# Reading a nanobody interface with an Arm DNA-binding domain

The starting design is a nanobody (VHH) modelled against an Arm DNA-binding domain-containing protein from Bacteroidota, with its CDR3 lying alongside a target strand.

Target sequence: MRRKKGFEYGEGKYYLTIKSSPNNITLYRESKGSAVQAYFRYKGVGKDVEWQGQWNGKEFVDSQEPRHVPEMA

Starting nanobody: QLQLVESGGGLVQAGGSMRLSCAASGTLPISAMGWHRQAPGKQRELVARISSGGTYYDDSVKGRFTISRDNTKNTVYLQMNSLKVEDTAVYYCAAAVPLDYRRGLYAIYWGQGTQVTVSS

Modelled complex:
């Protein structure tokens, strides 16, 4: 099967979108932890960041926006 | 920087045709270009893509939509035939830009979107 190159979403990967001018830019990470770290890093430098969630092959799941401080117990 | 300029959207009757255009400019390398769409209350979905490896179409548009590239420009077109009400969406031009070739990282740069409305 021809799984795709370029901007087809990768199964299992976590996506976030930086709302910017002139283009919105969608990035991904291989893990949720990495993606949440990137999400807060971009928010911390003043970017408008939208959490997309995990692509499961058909749709984004786990799409609830991460909270920046669940304190570790 | 990369700029994506979309044109061609609007209102069309079901069964009709419409052609979308997207011109890319800038210095960033582009590995693929294409179109996604997003209907109200739905997630953005890939419609069609063109790259050196060929073309791809979502099953819902195969046989009705054709993506093509102008040989002389960084411009892609989406010819949409036999349009249905369910094709109504905002259509976004998209470009894949490699960020880290060794890690396989890339980003998707989006255009501003153009509304396509198919009336019955």
């Amino acid at each position: 099967m021809r799984r795709k190159k370029g901007f087809e979403y990768g199964e299992g990967k976590y996506y976030l979108t930086i709302k910017s001018s002139p283009n919105n830019i969608t990035l991904y990470r291989e893990s949720k932890g990495s993606a949440v770290q990137a999400y807060f890093r971009y928010k911390g430098v003043g970017k408008d960041v939208e959490w997309q969630g995990q692509w499961n092959g058909k749709e984004f799941v786990d799409s609830q926006e991460p909270r920046h401080v669940p304190e570790m117990a | 920087q990369l700029q994506l300029v979309e044109s061609g959207g609007g209102l069309v009757q079901a069964g009709g045709s419409m052609r979308l255009s997207c011109a890319a400019s800038g210095t960033l390398p582009i590995s693929a270009m294409g179109w996604h769409r997003q209907a109200p209350g739905k997630q953005r979905e890939l419609v069609a893509r063109i790259s050196s490896g060929g073309t791809y179409y979502d099953d819902s548009v195969k046989g009705r939509f054709t993506i093509s590239r102008d040989n002389t420009k960084n411009t892609v077109y989406l010819q949409m035939n036999s349009l249905k009400v369910e094709d109504t969406a905002v259509y976004y031009c998209a470009a894949a830009v490699p960020l880290d070739y060794r890690r396989g990282l890339y980003a998707i740069y989006w255009g501003q979107g153009t509304q396509v409305t198919v009336s019955s």

Numbering is sequential along each chain, rather than by an antibody scheme, and residues belong to the binder unless marked as the target's. Ile108 and Trp110 pair their backbones with target Thr26 and Asn24, respectively. Ala32, His36, Leu46, Arg49, Ala94, Ala96 and Ile108 surround target Phe7, which projects from a helix. Arg49 also forms a salt bridge with target Glu8.

All structures and binding effects here are computed, with no experimental measurements behind them. Each candidate is compared with the template, the best design so far.

## Candidate 1

How do M33Y, A107R and I108T affect the starting design?

The candidate scores far below it and cannot be placed reliably. Ile108 had packed against target Phe7 and Tyr9, a hydrophobic role that may suit threonine poorly. The other substitutions add bulk where contact was light.

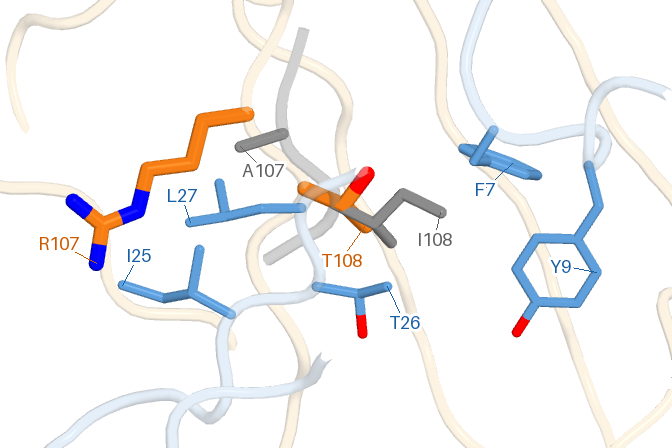
I108T and A107R are overlaid on the earlier pose, with old side chains gray, new ones orange, and target Phe7, Tyr9 and Thr26 blue. Dashes in these pictures mark polar contacts in a single prediction; the text counts only contacts that most of the models share.

## Candidate 2

What follows from G34D, L99V and I108V?

The combination is predicted to be strongly deleterious, leaving the pose uncertain. Valine shortens the side chain at 108, while Asp34 in CDR1 may bury a charge beside target Phe7.

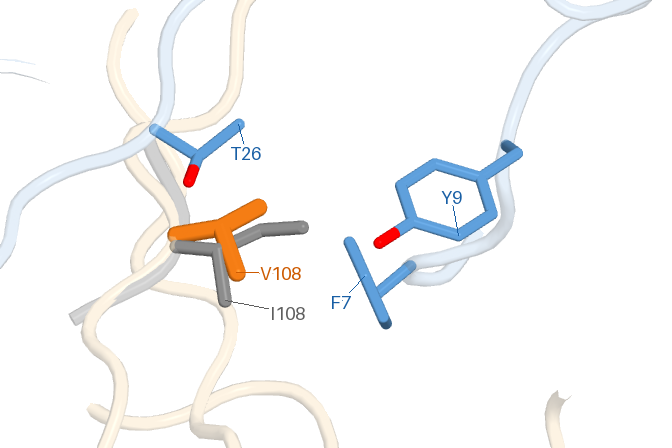
I108V is shown with target Phe7, Tyr9 and Thr26.

## Candidate 3

Where do M33Q, A94M and A95Y leave the design?

It scores far below the template, with no dependable pose. Ala94 had packed against target Phe7, which Met33 and Ala95 only grazed. Enlarging both alanines may crowd the base of CDR3.

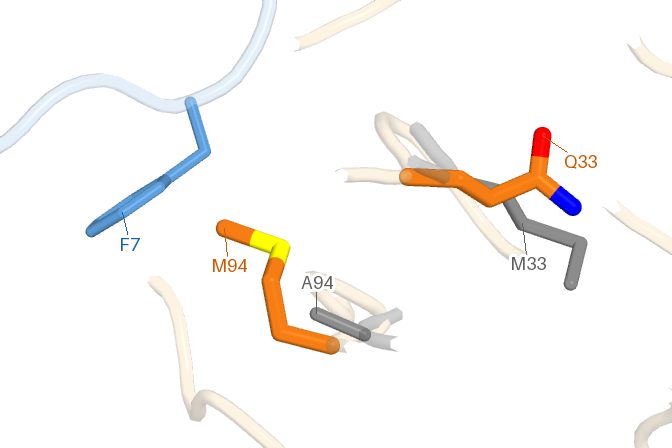
A94M and M33Q appear beside target Phe7.

## Candidate 4

What is the effect of R49Y, G53V and Y106A?

Together they are predicted to be about neutral, and the template stays. In CDR2, Tyr49 retains contact with target Phe7 but loses the salt bridge, while Val53 makes no lasting contact. Ala106 gives up packing against target Gly6 and Tyr28. The contacts do not explain why these losses cost so little.

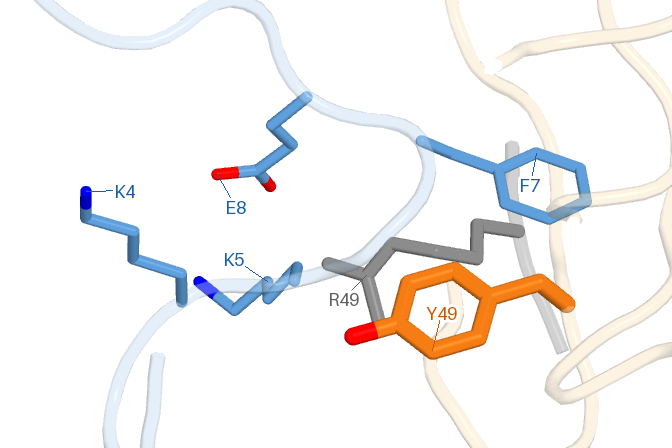
R49Y is shown with target Lys4, Phe7 and Glu8.

## Candidate 5

How does a design with M33V, A96D and L105E fare?

It scores above the template and replaces it. The pose shifts: Asp96 loses alanine's packing against target Gly6 and Phe7, and Val33 makes no steady contact. Glu105 meets target Arg29, whereas leucine met target Tyr28, and Tyr106 now pairs its backbone with target Tyr28. That bond and the complementary charges may outweigh the lost packing.

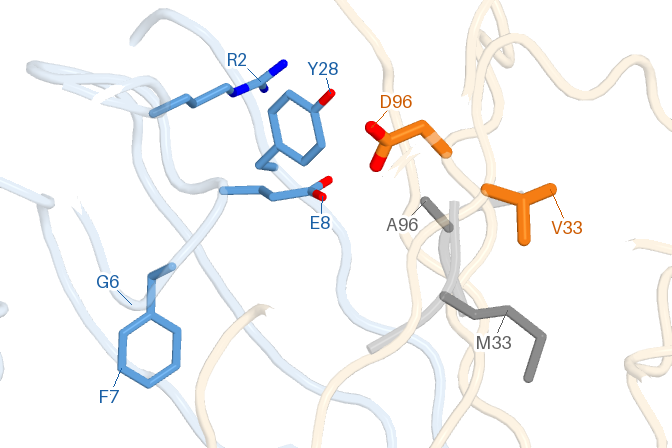
A96D and M33V appear with target Gly6, Phe7 and Tyr28.

## Candidate 6

What happens with R49K, Y56D and I108G?

The set is computed to be highly unfavorable, and no reliable pose emerges. Glycine removes the side chain resting on target Thr26 and Tyr28 and may loosen the paired backbone. Lys49 preserves charge, though perhaps not the reach to target Glu8.

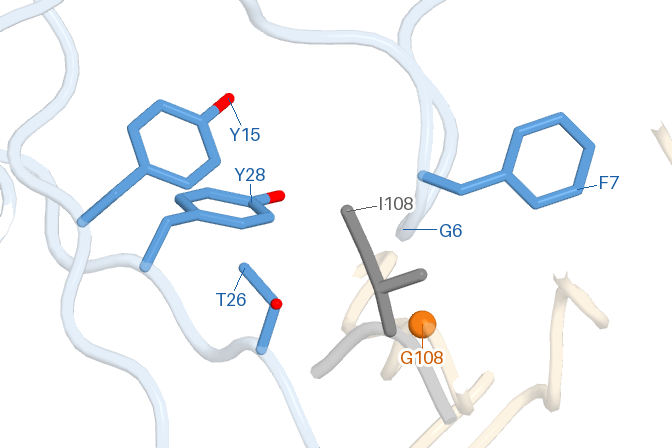
I108G is shown with target Phe7, Thr26 and Tyr28.

## Candidate 7

How do A94G, D96A and L99E compare with the template?

They are predicted to be beneficial, and all carry forward. In a shifted pose, Ala96 and Ala32 regain target Phe7, which Gly94 just brushes. Glu99 replaces a glancing contact with target Leu27 by a salt bridge to target Arg29, and framework Gln43 reaches target Glu59. Both packing and charge pairing may contribute.

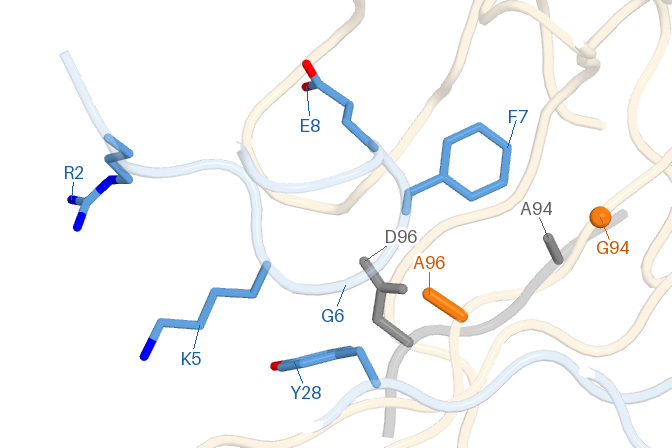
D96A and A94G appear with target Gly6, Phe7 and Tyr28.

## Candidate 8

What do P29I, A96E and G104K do together?

This candidate scores far below the template. The pose moves, Glu96 and Ala32 lose target Phe7, and Arg49 loses its salt bridge. Lys104 meets target Glu30 instead of bonding to target Tyr28, while Ile29 stays off the interface. A long acidic side chain at 96 may disturb the aromatic packing.

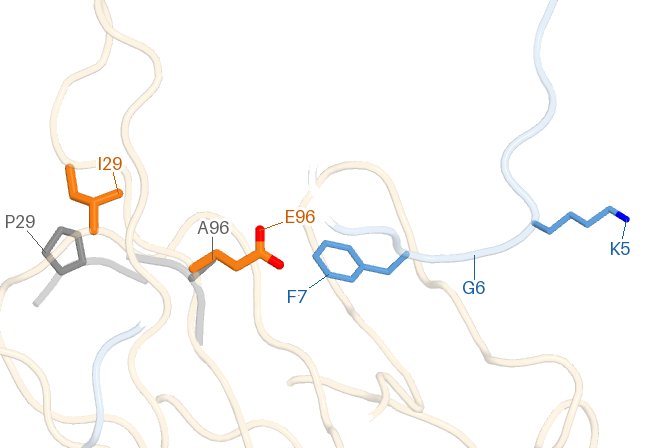
A96E and P29I are shown with target Lys5, Gly6 and Phe7.

## Candidate 9

How does the design respond to R49G, G94A and Y106K?

The changes are computed to be strongly unfavorable. Gly49 abandons target Lys4, Phe7 and Glu8, and Lys106 trades packing on target Lys5 and Gly6 for target Tyr28. In the altered pose, Glu99 also loses its salt bridge. Ala94 gains packing on target Phe7, apparently too little to compensate.

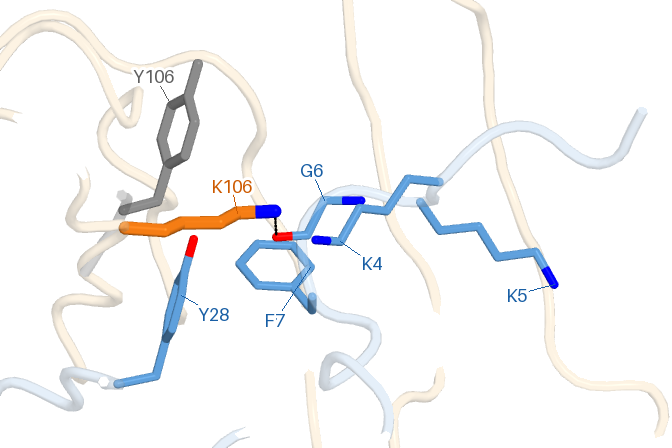
Y106K appears with target Lys5, Gly6 and Tyr28.

## Candidate 10

What is predicted for E105F, Y106L and I108N?

They are predicted to be very deleterious, with the pose unresolved. Phe105 cannot keep glutamate's salt bridge to target Arg29, Leu106 removes a ring from beside target Lys5 and Gly6, and Asn108 puts a polar group where isoleucine met target Phe7.

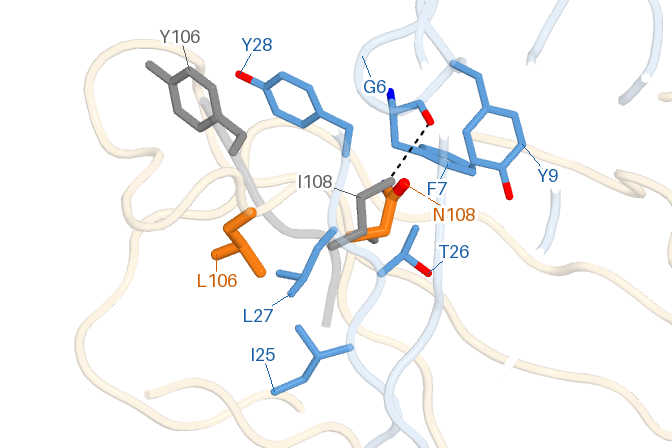
I108N and Y106L are shown with target Gly6, Phe7, Thr26 and Tyr28.

## Candidate 11

Where does a design with G94A, A96E and D100N stand?

It scores far below the template. Ala94 and Glu96 both pack against target Phe7, and Glu96 hydrogen-bonds to target Tyr28, while position 100 remains uninvolved. However, Arg49's salt bridge and Gln43's contact disappear, suggesting that the larger side chains are accommodated at a cost elsewhere.

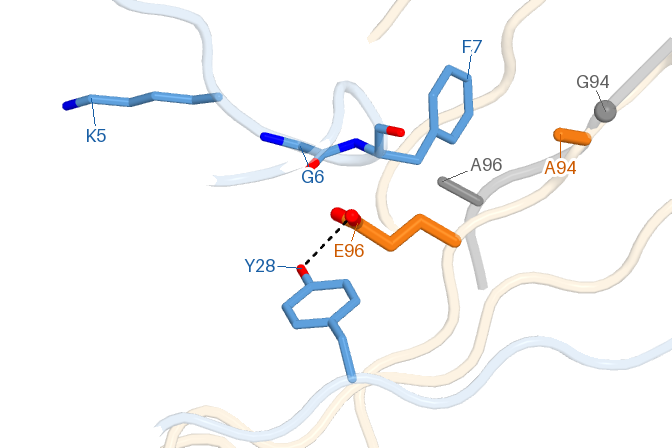
A96E and G94A appear with target Phe7 and Tyr28.

## Candidate 12

What comes of G34I, R49K and G94D?

The result is computed to be highly unfavorable, and the binder's placement is uncertain. Both glycines had lightly touched target Phe7, so added bulk and charge may obstruct its pocket. Lys49 may also reproduce arginine's contacts poorly.

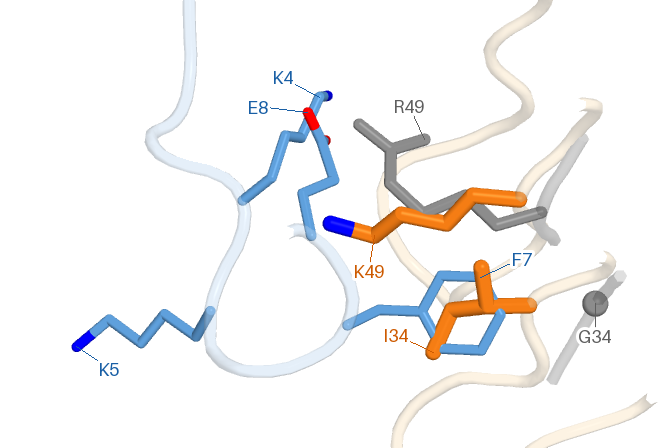
R49K and G34I are overlaid on the earlier pose beside target Lys4, Phe7 and Glu8.

## Candidate 13

How do G94T, A95F and I108F perform?

The candidate scores far below the template. Thr94 and Phe108 pack against target Phe7, while Phe95 only skims it. Phe108 keeps the backbone bond and adds target Tyr28, but Leu46's packing and Arg49's salt bridge with target Glu8 are lost. Extra bulk may impair the fit.

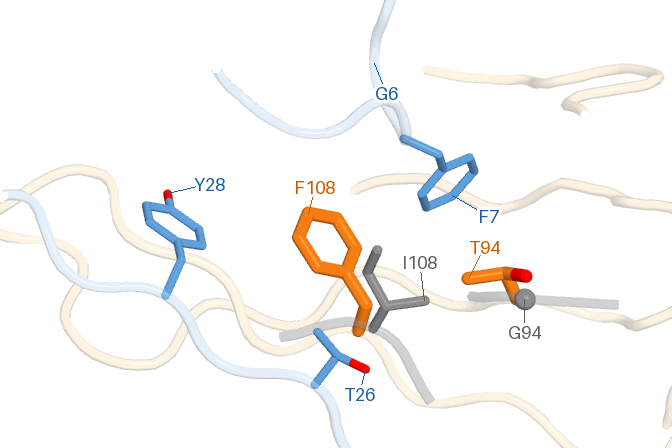
I108F and G94T are shown with target Phe7, Thr26 and Tyr28.

## Candidate 14

What difference do V33M, G94A and E105Q make?

They are predicted to be deleterious. Gln105 still lies against target Tyr28 but cannot form the salt bridge, and position 33 remains peripheral. Ala94 gains packing on target Phe7, yet Tyr106 loses its bond to target Tyr28 and Tyr109 leaves target Asn23. Any of these losses could contribute.

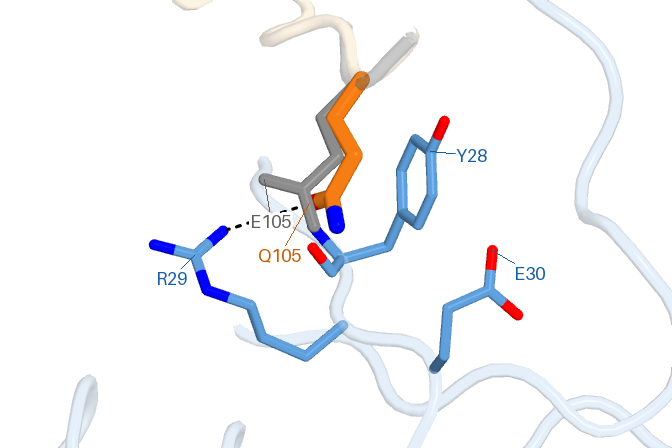
E105Q appears with target Tyr28, Arg29 and Glu30.

## Candidate 15

What happens when Y106T, I108L and Y109L are combined?

The design scores far below the template and lacks a trustworthy pose. Tyr106 had covered target Lys5 and Gly6, and Tyr109 target Asn23 and Ile25. Removing both rings while reshaping position 108 may undermine CDR3's fit along the strand.

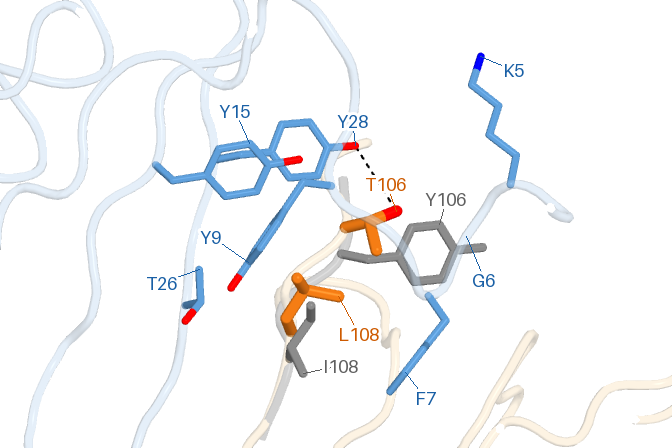
I108L and Y106T are shown with target Gly6, Phe7, Thr26 and Tyr28.

## Candidate 16

How do A32V, V33M and E105R fare?

They are computed to be favorable, making this the new template. Val32 keeps alanine's contact with target Phe7, perhaps filling the space better, while Met33 only grazes the ring. Arg105 packs along target Tyr28 and Arg29, but replaces a salt bridge with neighboring positive charges. Packing may offset that repulsion, though no single substitution can be credited.

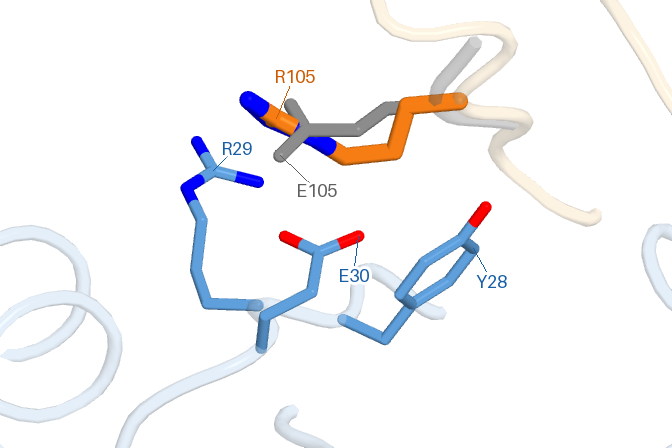
E105R appears with target Tyr28, Arg29 and Glu30.

## Candidate 17

What results from M33V, G94A and R105E?

This candidate scores below the template. Glu105 restores the salt bridge to target Arg29, Ala94 packs against target Phe7, and Val33 stays marginal. Arg103 now approaches target Arg29, possibly adding repulsion, but the contacts do not clearly explain the decline.

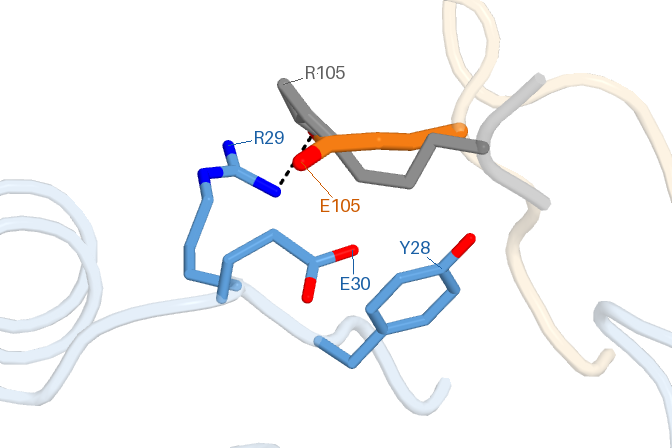
R105E is shown with target Tyr28, Arg29 and Glu30.

## What the target favors

Candidate 16 is the best overall and scores far above the start, from which it differs by A32V, A94G, L99E and L105R.

Final nanobody: QLQLVESGGGLVQAGGSMRLSCAASGTLPISVMGWHRQAPGKQRELVARISSGGTYYDDSVKGRFTISRDNTKNTVYLQMNSLKVEDTAVYYCGAAVPEDYRRGRYAIYWGQGTQVTVSS

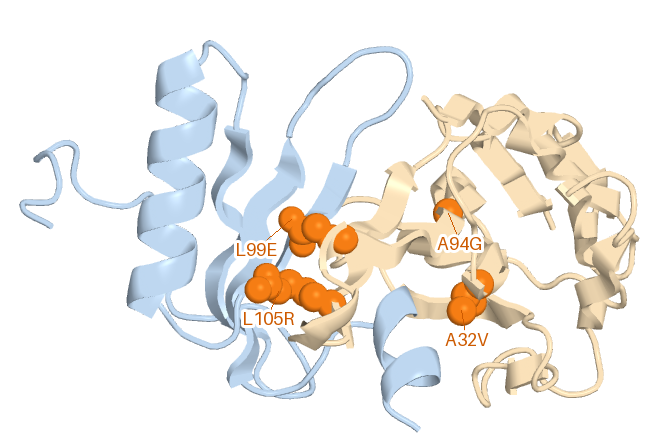
The final complex shows the target in pale blue and the binder in pale orange, with side chains that differ from the start as orange spheres.

Because substitutions come in groups, preferences at single positions are inferences. The predictions favor a compact pocket for target Phe7, lined by Val32, His36, Leu46, Arg49, Ala96 and Ile108, with small residues at 34, 94 and 95. Every candidate that replaces Gly94 scores lower, even with alanine.

They also favor backbone pairing through Ile108 and Trp110, flanked by Tyr106 and Tyr109. Every candidate that changes Ile108 scores far lower, whereas Arg49 and Tyr106 are replaced together in one roughly neutral candidate.

Near target Arg29, the favored design combines an acidic Glu99 with a long side chain at 105. Both glutamate and arginine at 105 occur in improved candidates, so a salt bridge there appears optional.

The predictions argue against bulk or charge at 34 and 94, aromatic rings at 95, and glutamate at 96, although the shorter aspartate at 96 is tolerated in a shifted pose.